# Side-chain requirements at a nanobody interface with Csm2

The target was the CRISPR system protein Csm2 from *Methanobrevibacter*, or possibly one domain of it: MASYRNQNKDNGEMKKITDEIKNCNMLKDIGIKKFVDVDDGYAYVVAENSKNLKTNQLRKFFAAIRKIEQKNSWDEIESEFYLIKPRMAVSVGRKKMPKPFYKLIMTCMEKVDIGSEEEKMENLKVFIEFFESIVAYHKYLYGE

The starting binder was a 112-residue nanobody (VHH): EVQLVESGGGLVQAGGSLRLSCVASGITVENRVLAWYRQPPGNERDWVATIVLSLPIYADSVKGRFTVSRDNAKNTLYLQMNSLEPEDTATYYCWDKKSGIWGQGTLVTVSS

Structure prediction before any mutation:
């Protein structure tokens, strides 16, 4: 098996970010700067390492996530939030979504549904801003 | 050669407003990832806001009070600062992601 190190290097940035998020207590505890800062934030790095992810797939899932933002309470949000998971899994199975990106997003979502309702809504806000920033940087790097 | 020149800083009372400008040359602001940073006296430089295409992104400490925008005709990036607080006192810098170039900065002082 030639070049398994090269494959690990190609996935290393995504795994590093995913592991850092996995190690936090909840998403809001990391802080928005770490997710979106253009200099050394996660969103730019994720976009750089997601060249094979099509803009249409990103926009599709972001549209679903933005509909969730329009709701006023976790009770209204919860089922729509959890429906994102199987929809992304289908895209992975159809080879339209890279597995490292899927794992990253699943890890983020695990860190949203934690704490009080107020904390869950704060986590959700961070998640939405993170995803929105990924879409924007991806369009900047690879879009028209 | 890329140059970024900030202006619009000054002394303002708490609760007041200022608009900072960053005039660019050697680049076109429309197609850039541009950011505002600030350095409070005696402290490290801190991120304030970024604009990516049409998407503004803000630090929590300024969200709702500051607005970043650009005027493509004047090749200028703006930072509208409202409801200013003494902790907003800093030298404000414009930064271009692609070139890595910083402006020279403009000092904002907010008095209580």
């Amino acid at each position: 098996m030639a070049s398994y190190r090269n494959q690990n290097k190609d996935n290393g940035e995504m795994k590093k970010i995913t592991d850092e998020i996995k190690n936090c207590n909840m998403l809001k505890d990391i802080g928005i700067k770490k997710f979106v800062d253009v200099d050394d934030g996660y969103a730019y790095v994720v976009a750089e390492n997601s060249k094979n992810l099509k803009t249409n797939q990103l926009r599709k899932f972001f549209a679903a996530i933005r509909k969730i933002e329009q709701k006023n309470s976790w009770d209204e949000i919860e089922s729509e939030f959890y429906l994102i998971k199987p929809r992304m899994a289908v895209s992975v199975g159809r080879k339209k979504m890279p597995k490292p990106f899927y794992k990253l997003i699943m890890t983020c979502m695990e860190k949203v549904d934690i704490g009080s309702e107020e904390e869950k809504m704060e986590n959700l806000k961070v998640f939405i801003e993170f995803f929105e920033s990924i879409v924007a940087y991806h369009k900047y790097l690879y879009g028209e | 050669e890329v140059q970024l020149v900030e202006s619009g800083g000054g002394l303002v009372q708490a609760g007041g407003s200022l608009r900072l400008s960053c005039v660019a040359s050697g680049i076109t602001v429309e197609n850039r990832v541009l950011a505002w940073y600030r350095q409070p006296p005696g402290n490290e430089r801190d991120w304030v806001a970024t604009i990516v295409l049409s998407l503004p992104i803000y630090a929590d400490s300024v969200k709702g009070r500051f607005t970043v925008s650009r005027d493509n005709a004047k090749n200028t990036l703006y930072l509208q600062m409202n409801s200013l607080e003494p902790e907003d006192t800093a030298t404000y810098y414009c930064w271009d992601k692609k070139s890595g170039i910083w402006g020279q900065g403009t000092l904002v002082t907010v008095s209580s």

The site comprised helical target residues, including K33, V36, Y44 and much of the stretch from E129 to Y140, together with the D37–D39 loop. The binder's CDR2 lay mainly along the E132–Y140 stretch, CDR3 met the loop, and V33 of CDR1 touched both. Framework residues added packing, a hydrogen bond and salt bridges.

Numbering runs sequentially along each chain and follows no antibody scheme. All structures, and all gains and losses in binding, were computed rather than measured. Each candidate was made from the current lead, initially the starting binder, and compared with it.

## CDR2 along the target helices

Mutant L53K showed greatly diminished predicted binding. The binder's L53 had rested against the target's K139 and Y140, whereas the lysine variant could not be placed reliably on the target. A positive charge beside K139 may have been unfavorable, though this remained an inference.

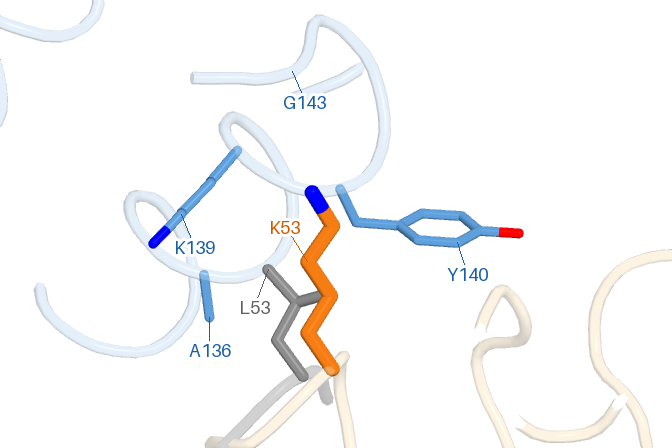
L53K near target A136, K139, Y140 and G143, with the old side chain in gray, the new one in orange and target residues in blue. In every panel, a dashed line is a polar contact in that particular model; the text goes by what most predictions agree on, which may be fewer bonds.

The V52P variant was dropped, as it was predicted to bind far worse. Valine had contacted the target's A136 and Y137, and no dependable bound structure emerged with proline. Proline restricts the backbone and lacks an amide hydrogen, so it may have distorted CDR2.

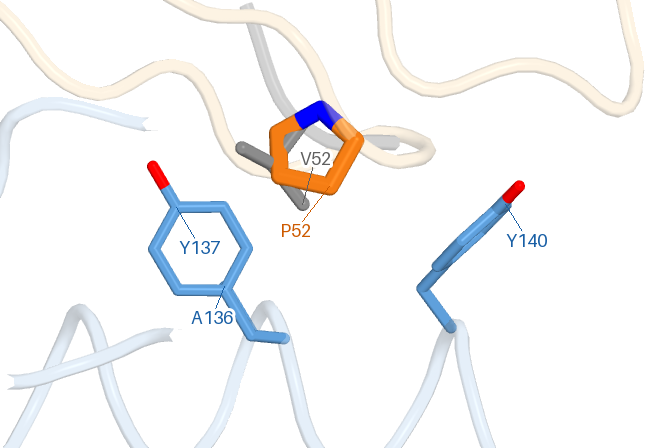
V52P with target A136, Y137 and Y140.

With I57L, the binder was expected to bind more avidly, and this candidate became the current lead. Both side chains lay against the target's V36, so the contacts did not explain the gain. Leucine branches farther from the backbone than isoleucine and perhaps fitted this nonpolar surface more comfortably.

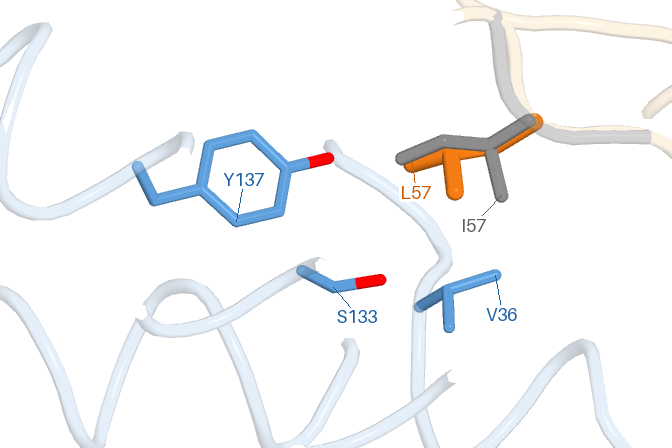
I57L with target V36, S133 and Y137.

In silico, L55M lowered affinity for the target. Methionine kept the leucine's contacts with target E132 and A136 and reached S133, which the binder's L57 now also touched. The wider contact brought no benefit, possibly because a flexible, unbranched chain matched the helix surface less well.

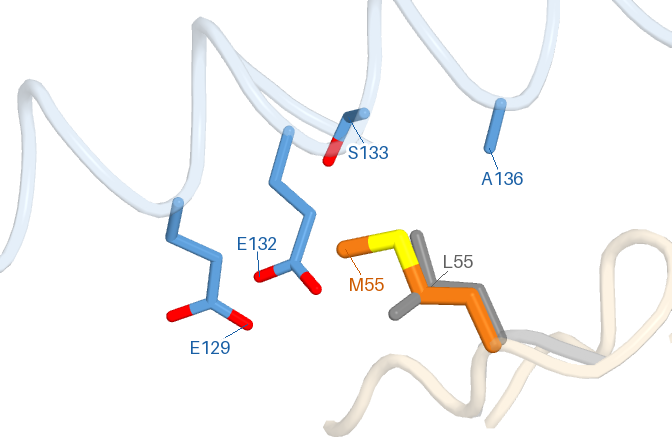
L55M with target E129, E132, S133 and A136.

Variant L53Y behaved as a compromised binder in the predictions. Tyrosine met the same target residues as leucine, K139 and Y140, leaving no evident cause for the loss. Aliphatic shape may have mattered more here than additional surface.

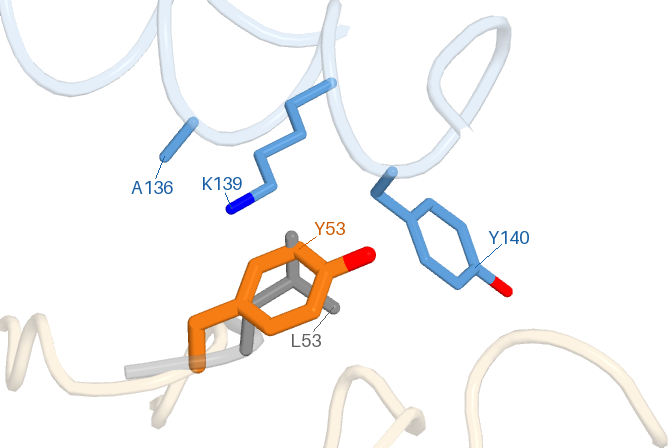
L53Y with target A136, K139 and Y140.

## CDR1 position 33 and the neighboring CDR2 contacts

Mutant V33Y had sharply diminished predicted binding. The binder's V33 had sat among the target's V38, Y137 and Y140, in a largely hydrophobic pocket between loop and helix. Tyrosine yielded no credible complex, suggesting that its rigid ring or its hydroxyl was poorly accommodated.

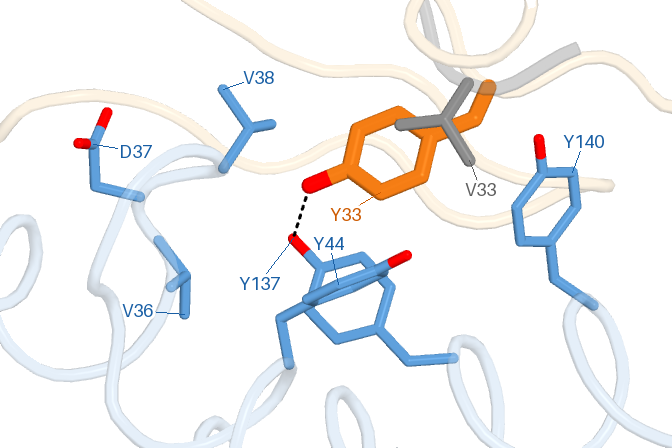
V33Y with target V36, D37, V38, Y44, Y137 and Y140.

The L55D variant was computed to bind worse and was set aside. Where leucine had covered target E132 and A136, aspartate only grazed A136. Nearby, the binder's V52 gained contact with Y140, and its L57 exchanged V36 for S133 and Y137. Lost nonpolar surface and repulsion from E132 were both plausible causes.

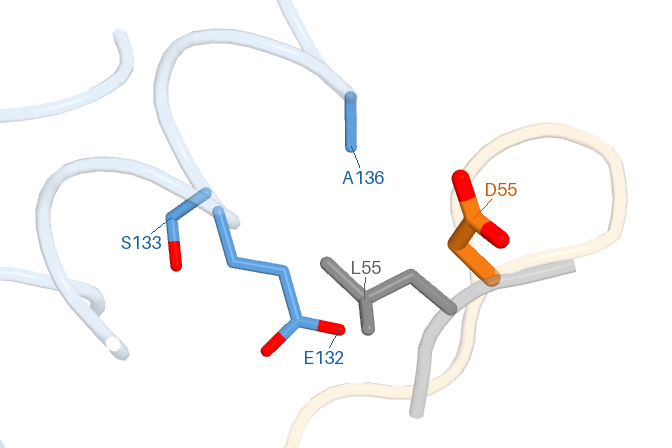
L55D with target E132, S133 and A136.

With V33F, the binder was predicted to bind far less avidly. The valine's contacts with target V38, Y137 and Y140 again gave way to an uncertain binding arrangement. Since phenylalanine has no hydroxyl, the aromatic ring itself seemed the likelier obstacle.

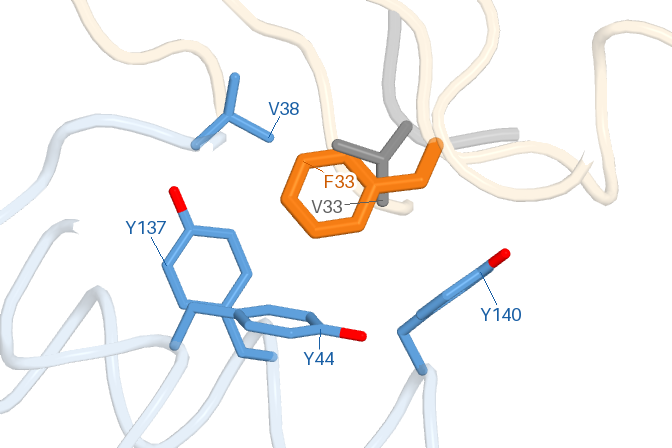
V33F with target V38, Y44, Y137 and Y140.

In silico, V33N lowered affinity substantially. Asparagine still touched target V38 and Y140 but lost Y137, while the binder's K97 gained a hydrogen bond to the backbone of target D39. A polar amide was probably costly to bury here, implying that modest size alone was insufficient.

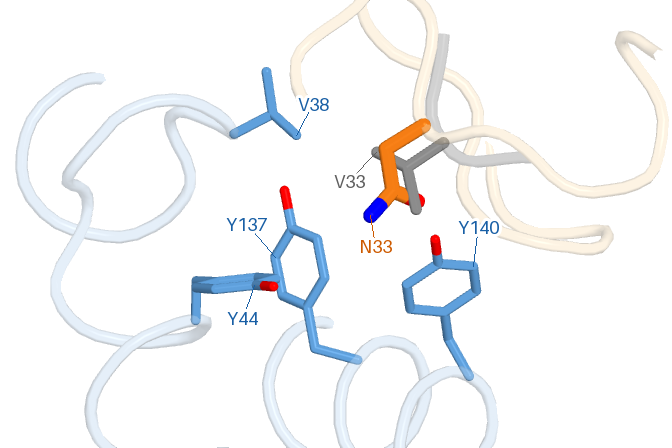
V33N with target V38, Y44, Y137 and Y140.

Variant L55V was modelled as a weaker binder than the current lead. Valine retained target E132 and A136, and the binder's L57 added S133, so no missing contact accounted for the result. The shorter side chain may have covered the helix less fully.

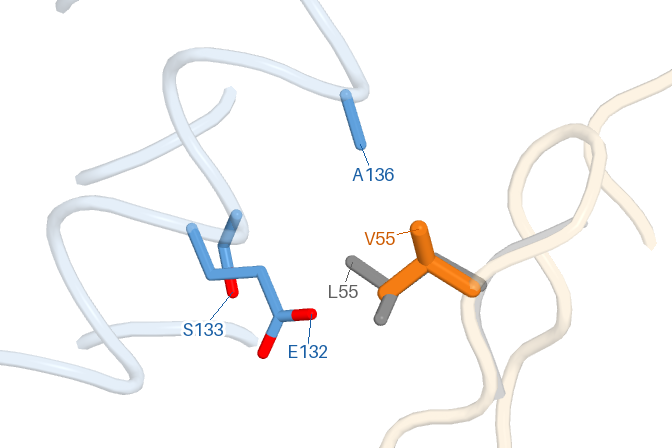
L55V with target E132, S133 and A136.

Mutant L55P suffered a large fall in predicted binding. Leucine had lain over target E132 and A136, but the proline variant had no trustworthy placement, perhaps because the CDR2 backbone was strained. Leucine had thus outperformed flexible, acidic, shorter and cyclic replacements.

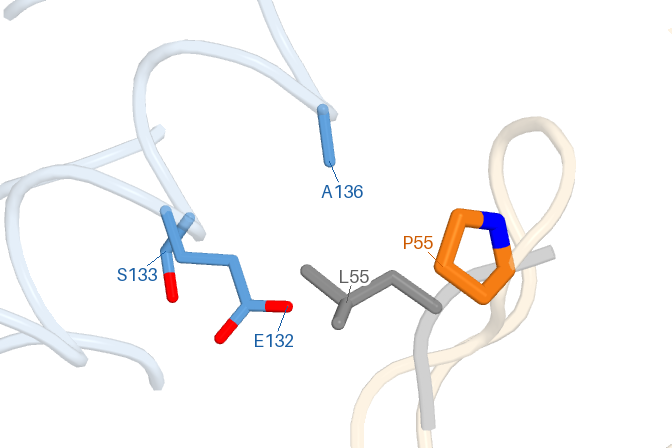
L55P with target E132, S133 and A136.

The L53P variant was predicted to bind worse and was not retained. Proline kept target Y140 but no longer reached K139, although the binder's L57 picked up S133 and Y137. Leucine's reach toward the hydrocarbon portion of K139 may have been useful, but the tyrosine result indicated that touching both residues was not enough.

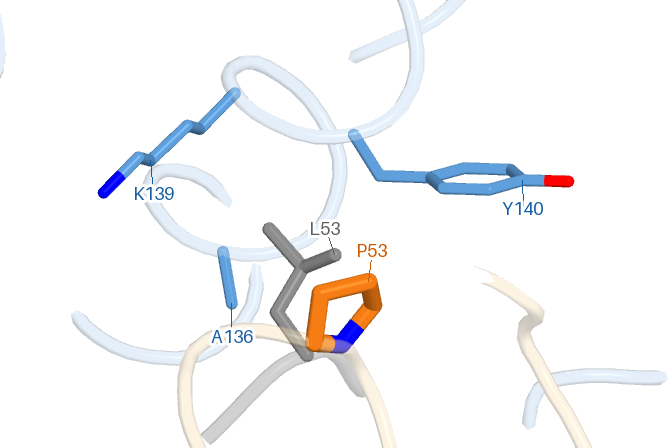
L53P with target A136, K139 and Y140.

With V33W, the binder was expected to bind much less avidly. No convincing complex formed when tryptophan replaced the valine between target V38, Y137 and Y140. All three aromatic substitutions therefore agreed with a pocket too confined for a ring.

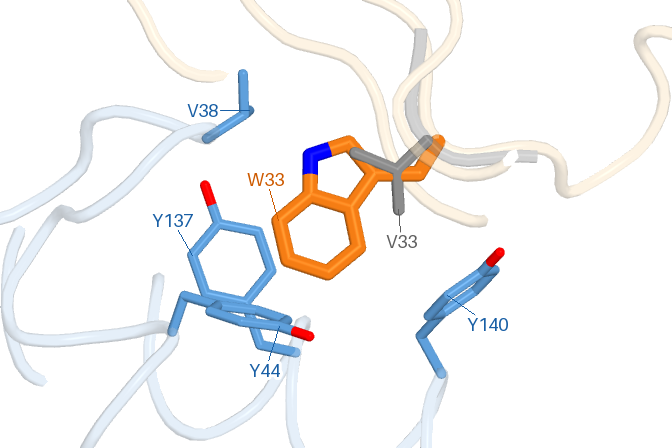
V33W with target V38, Y44, Y137 and Y140.

In silico, V33L raised affinity greatly, and it joined I57L in the current lead. Leucine preserved contacts with target V38, Y137 and Y140 and extended to Y44. Elsewhere, the backbone of binder N31 formed a hydrogen bond with Y140, L57 reached Y137, and K97 bonded to the D39 backbone.

That last bond had also appeared with V33N, so it was unlikely to explain the gain alone. More probably, one extra carbon filled space that valine had left empty, without the rigid bulk of a ring.

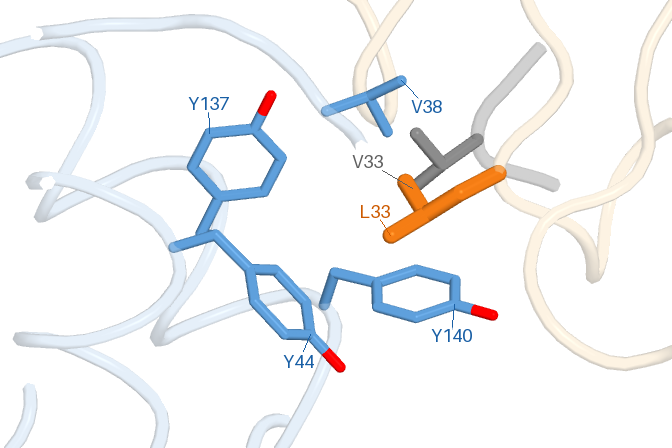
V33L with target V38, Y44, Y137 and Y140.

## CDR2 position 58 at the periphery

Variant Y58P behaved as a poorer binder in the predictions and was discarded. Tyrosine had only brushed the target's I32, and proline made no persistent contact. The salt bridge between binder K97 and target D39 was also lost, hinting that a backbone change at the margin could disturb other parts of the interface.

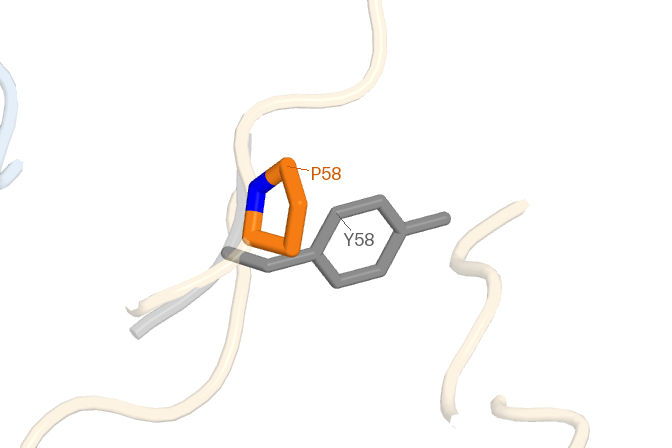
Y58P, with no target residue close enough to be drawn.

## The interface as a whole

The best design combined V33L and I57L. Its predicted binding was far better than that of the starting nanobody, and its interface was modelled with confidence.

Its sequence was: EVQLVESGGGLVQAGGSLRLSCVASGITVENRLLAWYRQPPGNERDWVATIVLSLPLYADSVKGRFTVSRDNAKNTLYLQMNSLEPEDTATYYCWDKKSGIWGQGTLVTVSS

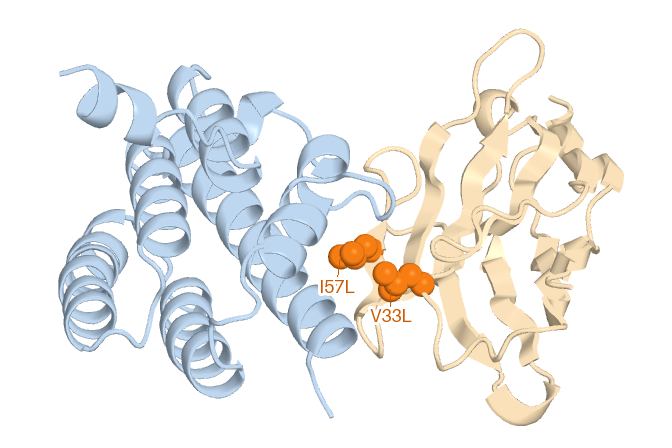
The final complex, with the target in pale blue, the binder in pale orange and the side chains at V33L and I57L as orange spheres.

The predictions favored aliphatic side chains of closely matched shape. At binder position 33, leucine best suited the pocket formed by target V38, Y44, Y137 and Y140. In CDR2, they favored V52 against A136 and Y137, L53 against K139 and Y140, L55 against E132 and A136, and L57 against V36 and Y137.

The surrounding contacts came from positions that were never varied, so their preferences remained untested. Binder W47, T50 and W95 packed around the target's V36–D39 segment, and Y37 hydrogen-bonded to target D37. Binder D46, K63 and K97 formed salt bridges with target K33, E129 and D39, respectively.

The predictions argued against aromatic rings at binder positions 33 and 53, asparagine at 33, lysine at 53, and aspartate, methionine or valine at 55. Proline was disfavored at every CDR2 position where it was tried: 52, 53, 55 and 58.